The target was the bacterial phosphoribosylformylglycinamidine synthase subunit PurS.

Target sequence: MSRWHGKVTVTLKPSVNDPQGLAVYEGLKTLGFEEVTSVRVGKHIDVILDSPTEEDARRRLAEMCESLLANTIIETYKIEVSKGE

Starting binder: GVSPAGRAAIQAVARRGAAVNKGFNQAFRDLDEMSDDAQRRLLREYRGRFRQALREVRTAFRTYGPEAVRMLSFLFAKLQQALDFIEARLRQLQ

This is the structural model for those sequences.
Amino acid sequence: MSRWHGKVTVTLKPSVNDPQGLAVYEGLKTLGFEEVTSVRVGKHIDVILDSPTEEDARRRLAEMCESLLANTIIETYKIEVSKGE
Amino acid sequence: GVSPAGRAAIQAVARRGAAVNKGFNQAFRDLDEMSDDAQRRLLREYRGRFRQALREVRTAFRTYGPEAVRMLSFLFAKLQQALDFIEARLRQLQ
Repeated sequence: MSRWHGKVTVTLKPSVNDPQGLAVYEGLKTLGFEEVTSVRVGKHIDVILDSPTEEDARRRLAEMCESLLANTIIETYKIEVSKGE
Repeated sequence: GVSPAGRAAIQAVARRGAAVNKGFNQAFRDLDEMSDDAQRRLLREYRGRFRQALREVRTAFRTYGPEAVRMLSFLFAKLQQALDFIEARLRQLQ
């Protein structure tokens, strides 16, 4: 068993409305950041897990995404795995 | 706090809700390639499954209080998000 760091990024698909992204956009424009043309907000989820290999850690992280972390009809996810300490 | 049996009951609710979410993600992987009739049939089936899962989570909130909230709140939000999508899509498909 080794310790792994999973960095999971979950974002709305481009065609899906993002109310939080719109709110951030409006806030930035209000504060004078006029160069901003678009804002999208997602979640970055750090998962620390014990697993025998990087491949197994990646597989388990994908299962977490499919079971809990993402609604893949409206969201996409990306997984990065690195060895933990 | 919550007893070991209570914690196990909350875990069972979580597993059933997560299974509904996973099944939905798999069944609708190719949503854009499905006919309207196929979409309506599967969306109605999953509407029922998500409603039942949400009822179970709400019952756990009532029965076990803050412990169930801590253990199930993220799942509850994801289940609600999926149900909201399903209901909106069914309105579009009329």

Every structure and every effect on binding described here came from computation, not from measurement.

## Variant 1: K78Y+Q81V

The double mutation K78Y+Q81V was computed to be strongly unfavorable. On the starting binder's third helix, Lys78 formed a salt bridge with target Glu75 and hydrogen-bonded to the backbone of target Leu69. Binder Gln81 hydrogen-bonded to target Asn71 and rested against target Ile74. The variant could not be placed reliably on PurS, perhaps because tyrosine lacks the charge and valine the amide. The starting design remained the incumbent, the best so far and the basis for the next variant.

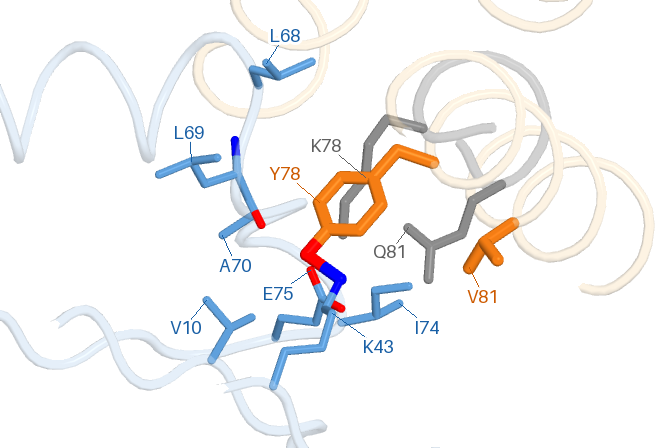
K78Y+Q81V, with old side chains in gray, new ones in orange, and target residues including Leu69, Ile74 and Glu75 in blue. Only one of the repeated predictions is pictured each time, with dashes for its possible hydrogen bonds; a bond that most other predictions lack is treated as absent in the text.

## Variant 2: R55F

R55F was computed to be about neutral. On the binder's second helix, neither arginine nor phenylalanine kept up any contact with the target, and the mutation was not retained.

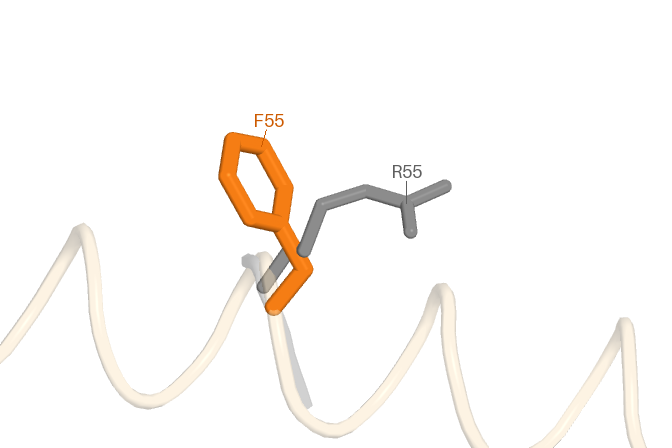
R55F, with no target residue near enough to draw.

## Variant 3: K22H

For K22H, on the first helix, the computed effect was negligible. Binder Lys22 lay against target Glu66. Histidine reached target Ser67 as well, and binder Gln26 gained a hydrogen bond to that same glutamate, but the added contacts did not unseat the incumbent.

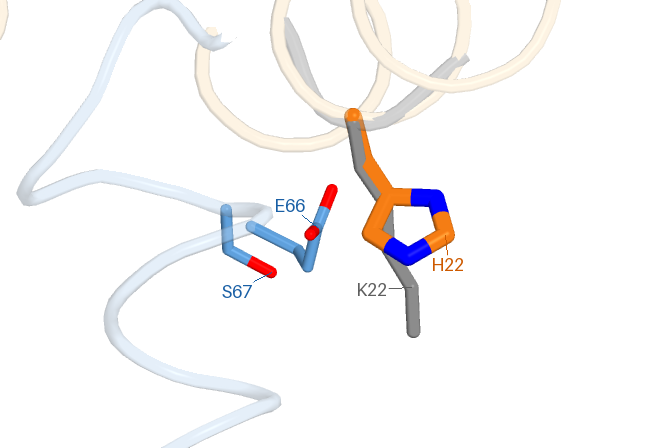
K22H beside target Glu66 and Ser67.

## Variant 4: N25Y+Q81H+F85V

Together, N25Y+Q81H+F85V were computed to be highly unfavorable. Binder Asn25 had hydrogen-bonded to the target backbone at Glu66, Ala70 and Thr72, an arrangement a bulky tyrosine probably could not reproduce. The variant also replaced binder Gln81 and shrank binder Phe85, which had covered target Ile73 and Ile74. No dependable complex emerged, and no single mutation could be blamed.

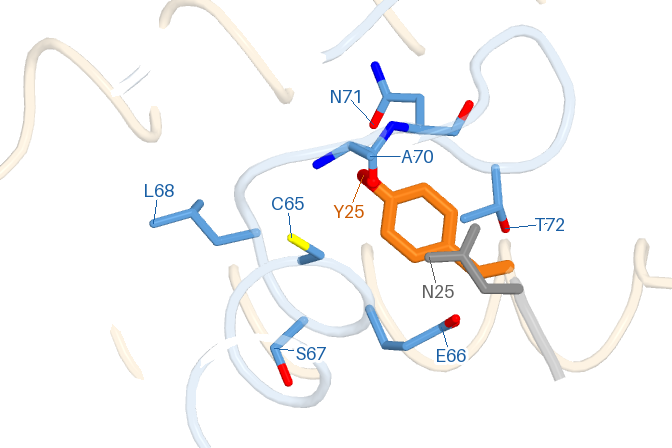
N25Y among target residues including Glu66, Ala70, Asn71 and Thr72.

## Variant 5: A18G+F28L+R29E

A18G+F28L+R29E, all on the first helix, was computed to be very unfavorable. Binder Ala18 had touched target Ser67, binder Phe28 had leaned on target Ile73, and binder Arg29 had only grazed target Glu66. The variant's placement was uncertain. Glycine may have loosened the helix, or the new glutamate may have repelled target Glu66.

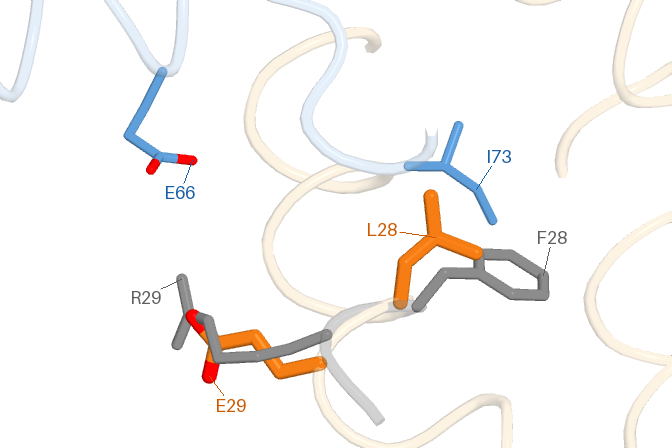
F28L+R29E with target Glu66 and Ile73.

## Variant 6: F28G+K78N+Q81E

The combination F28G+K78N+Q81E was computed to be unfavorable. Binder Gly28 hardly reached target Ile73, and binder Leu31 lost its contact there. Binder Asn78 hydrogen-bonded to the target backbone at Leu68 instead of Leu69, and the salt bridge disappeared. Binder Glu81 kept glutamine's contacts but brought a negative charge near target Glu75, plausibly leaving repulsion where there had been attraction.

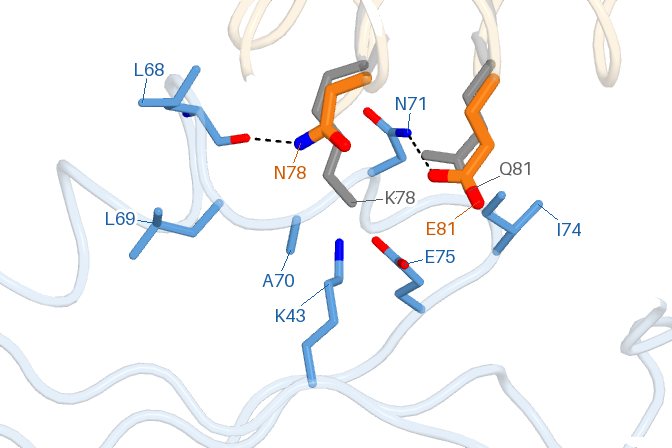
K78N+Q81E near target Leu68, Leu69, Asn71 and Glu75.

## Variant 7: N21H+K78N+Q81E

N21H+K78N+Q81E also came out as unfavorable in the computation. Binder Asn21 had hydrogen-bonded to the target backbone at Ser67 and Ala70. Histidine bonded to that backbone at Glu66 and Ser67, and to target Asn71, while adding packing. Any benefit was apparently outweighed by the other mutations, which again removed the salt bridge and set an acid beside target Glu75.

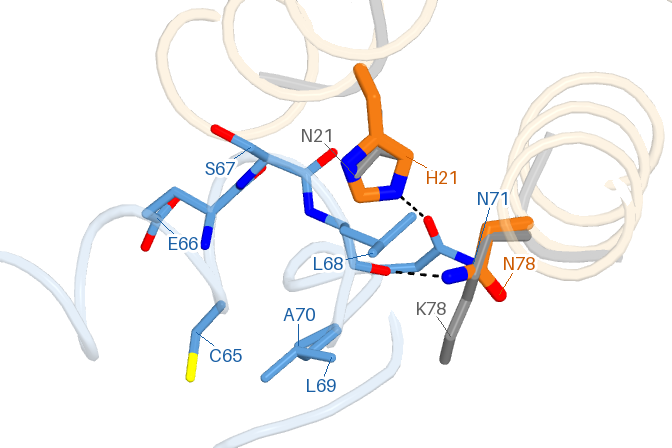
N21H+K78N along the target stretch from Cys65 to Asn71.

## Variant 8: F74Y+Q81E

Pairing the mutations F74Y+Q81E was computed to be unfavorable. Binder Tyr74 lay against target Leu68 and Leu69, as phenylalanine had. Binder Glu81 again faced target Glu75, while binder Lys78 now touched target Ala70 and approached the similarly charged target Lys43. Repulsion was a plausible cause, though a hydroxyl on a hydrophobic patch could also have contributed.

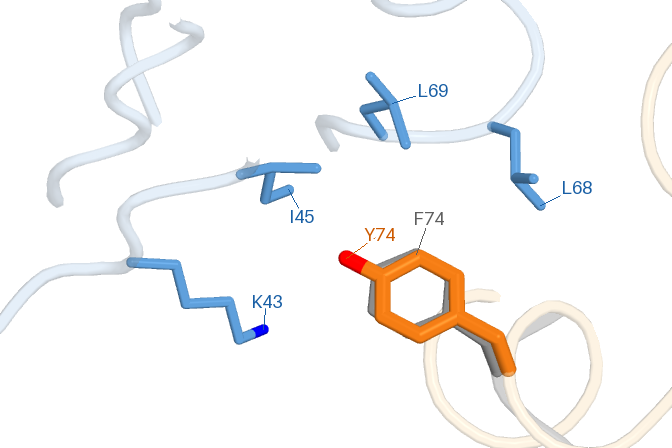
F74Y with target Lys43, Ile45, Leu68 and Leu69.

## Variant 9: L75I+K78E

L75I+K78E was computed to be severely unfavorable. Binder Leu75 had nestled against target Leu68, and binder Lys78 had paired with target Glu75, but the variant found no convincing position on PurS. Charge reversal seemed the likelier cause, although isoleucine's different branching was not tested separately.

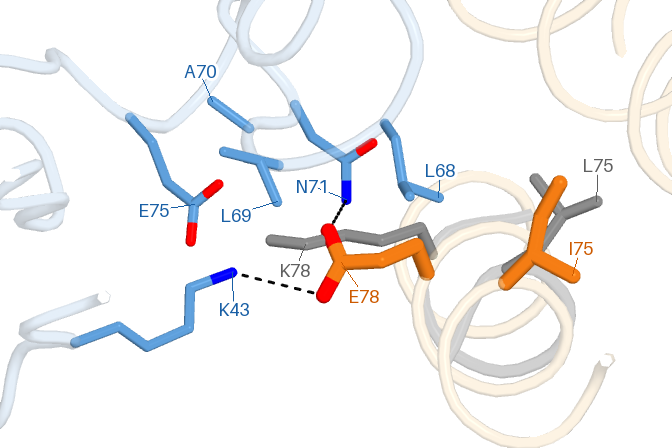
L75I+K78E near target Lys43, Leu68, Leu69 and Glu75.

## Variant 10: A14L+V69T+F76Y

The combination A14L+V69T+F76Y was computed to be favorable and became the incumbent. None of these binder positions made lasting contact with the target, before or after. Elsewhere, binder Phe74 gained packing against target Ile45, and binder Ala18 lost its contact with target Ser67. The helices may have settled differently, but the contacts did not clearly explain the gain.

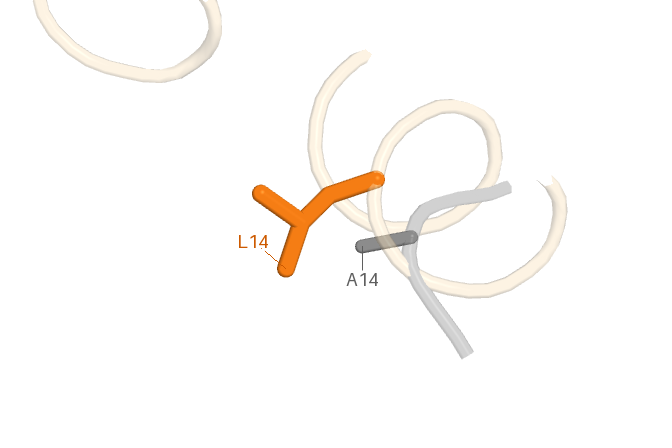
A14L, with no target residue within drawing distance.

## Variant 11: N21F+F28G

Made on that new incumbent, N21F+F28G was computed to be favorable, and both mutations were carried forward. Binder Phe21 traded asparagine's hydrogen bonds for packing against target Ser67, Leu68, Ala70 and Asn71, while binder Gly28 largely let go of target Ile73. Binder Lys22, Phe74 and Lys78 lost packing against target Glu66, Ile45 and Leu69, respectively. A nonpolar side chain may have suited position 21, but the two mutations' contributions could not be separated.

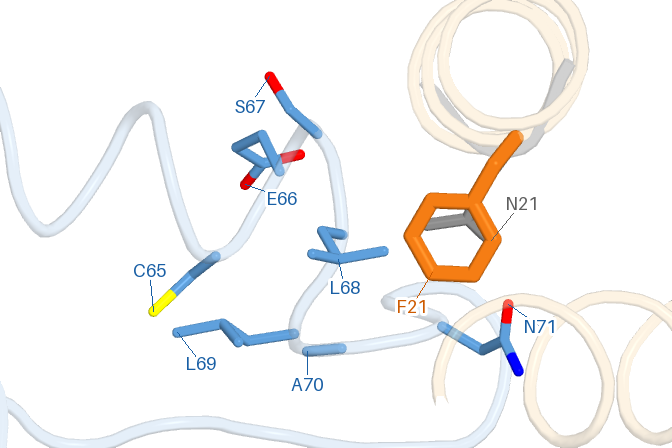
N21F with target residues including Ser67, Leu68, Ala70 and Asn71.

## Variant 12: A82E

On its own, A82E was computed to be strongly unfavorable. Binder Ala82, on the third helix, had just brushed target Asn71, whereas glutamate pressed against it and formed a hydrogen bond. Fitting a larger, charged group there probably cost more than the bond returned.

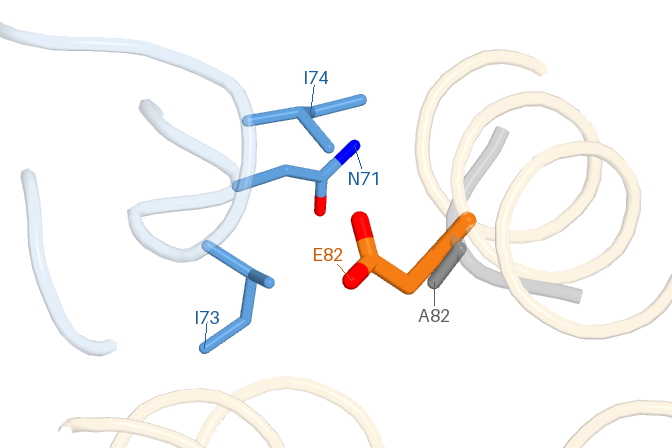
A82E beside target Asn71, Ile73 and Ile74.

## Variant 13: A82T

At the same position, A82T was computed to be unfavorable, though less so. Threonine also packed against and hydrogen-bonded to target Asn71, but the backbone of binder Lys78 lost its bond to that residue. Since threonine is uncharged, the result suggested crowding around an asparagine that already had partners.

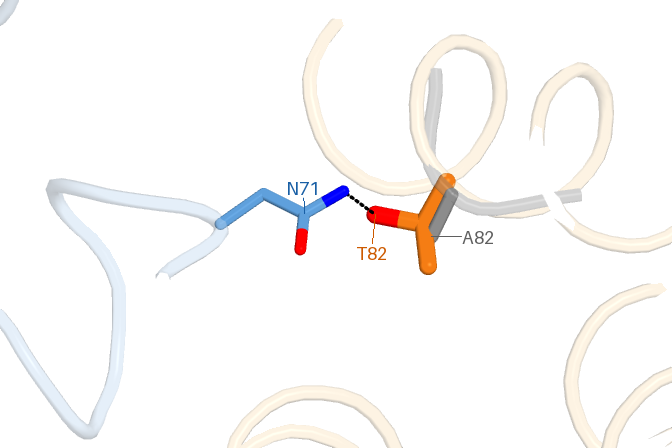
A82T next to target Asn71.

## Variant 14: G28L+Q81E

G28L+Q81E was computed to be unfavorable by a wide margin. Binder Leu28 restored packing against target Ile73, but binder Phe24 lost its own. In the incumbent, binder Gln81 hydrogen-bonded to target Asn71 and Glu75. Glutamate kept only the former bond, put like charges together and slipped off target Ile74. New contacts from binder Phe21 and Lys22 to target Glu66 did not compensate. The charge clash was a recurring suspect, though Q81E was never tested alone.

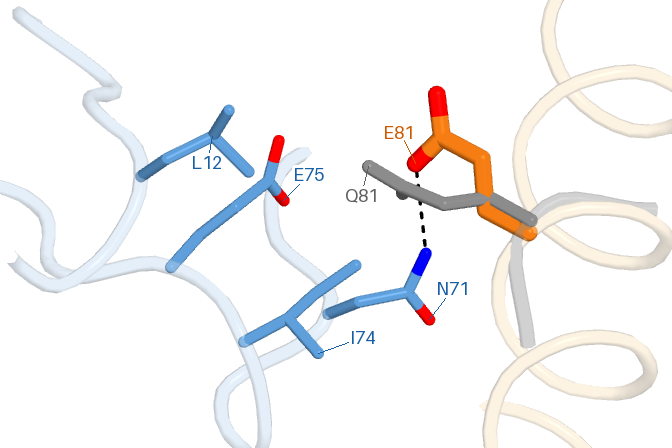
Q81E with target Leu12, Asn71, Ile74 and Glu75.

## Variant 15: F21I

The single mutation F21I was computed to be favorable, giving a new incumbent. Binder Ile21 only skimmed the target stretch that phenylalanine had pressed against, while binder Phe74 and Lys78 regained their packing against target Ile45 and Leu69, respectively. The smaller hydrophobic side chain may have let the third helix seat more snugly.

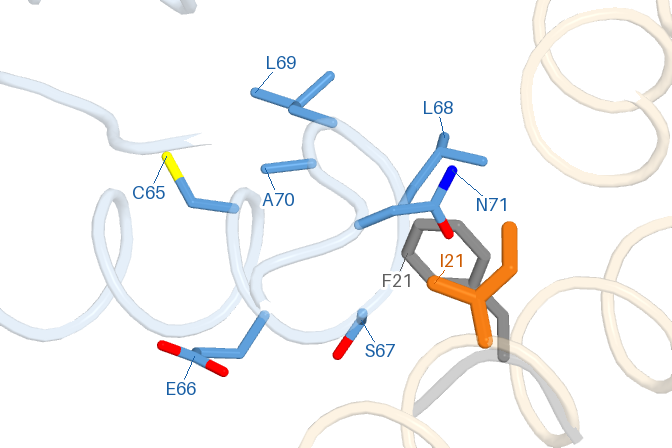
F21I alongside target residues Cys65 through Asn71.

## Variant 16: Q81R+A82S

For Q81R+A82S, the computed effect was highly unfavorable, and the incumbent stood. Binder Arg81 stayed against target Ile74 but exchanged glutamine's hydrogen bonds to target Asn71 and Glu75 for a bond to the backbone of target Asn17. Binder Ser82 hydrogen-bonded to target Asn71, which alanine had scarcely reached. Either mutation could have upset the polar network around that asparagine.

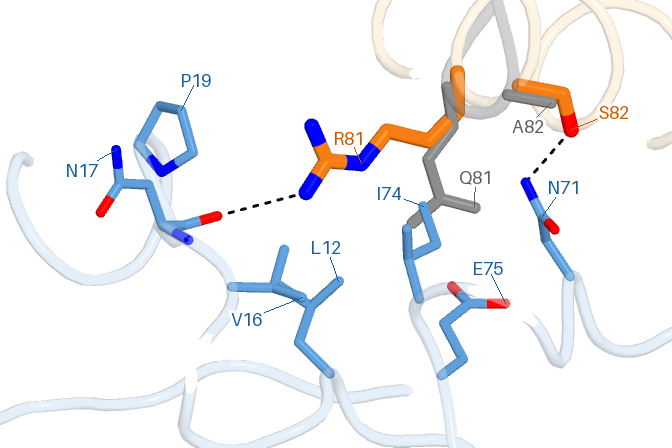
Q81R+A82S near target Asn17, Asn71, Ile74 and Glu75.

## What PurS wanted from a binder

The best design was variant 15, carrying A14L+N21I+F28G+V69T+F76Y relative to the start. Taken together, these mutations were computed to be strongly favorable.

Final binder: GVSPAGRAAIQAVLRRGAAVIKGFNQAGRDLDEMSDDAQRRLLREYRGRFRQALREVRTAFRTYGPEATRMLSFLYAKLQQALDFIEARLRQLQ

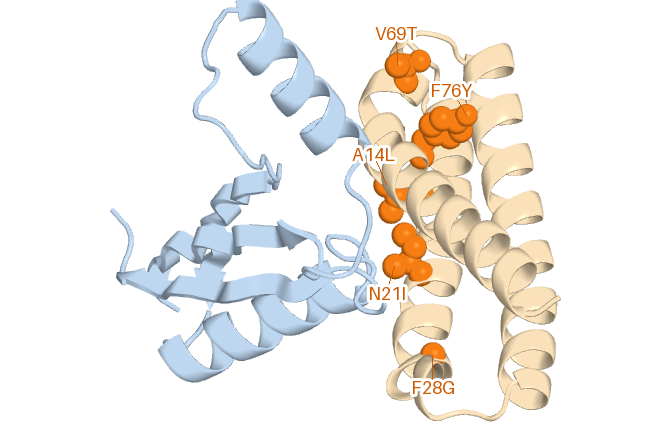
The final complex, with the target in pale blue, the binder in pale orange, and side chains that differ from the start as orange spheres.

The predictions favored hydrophobic packing on either side of a polar center. In the confidently modelled final interface, binder Phe74 covered target Ile45, Leu68 and Leu69, with binder Leu75 also against target Leu68. Binder Phe24 and Phe85 met target Ile73, and the latter also reached target Ile74.

At the center, the favored binder residues were Asn25, a compact amide bonding to exposed target backbone; Lys78, a long, positive side chain reaching target Glu75; and Gln81, a neutral amide linking target Asn71 and Glu75. Support for these came from contacts and combined mutations. Single mutations gave firmer evidence for a small alanine at binder position 82 and for isoleucine over phenylalanine at 21. A large side chain at binder position 28 appeared dispensable.

The predictions argued against acids facing target Glu75, against replacing the central polar residues, and against larger or polar side chains at binder position 82, even when they added a hydrogen bond.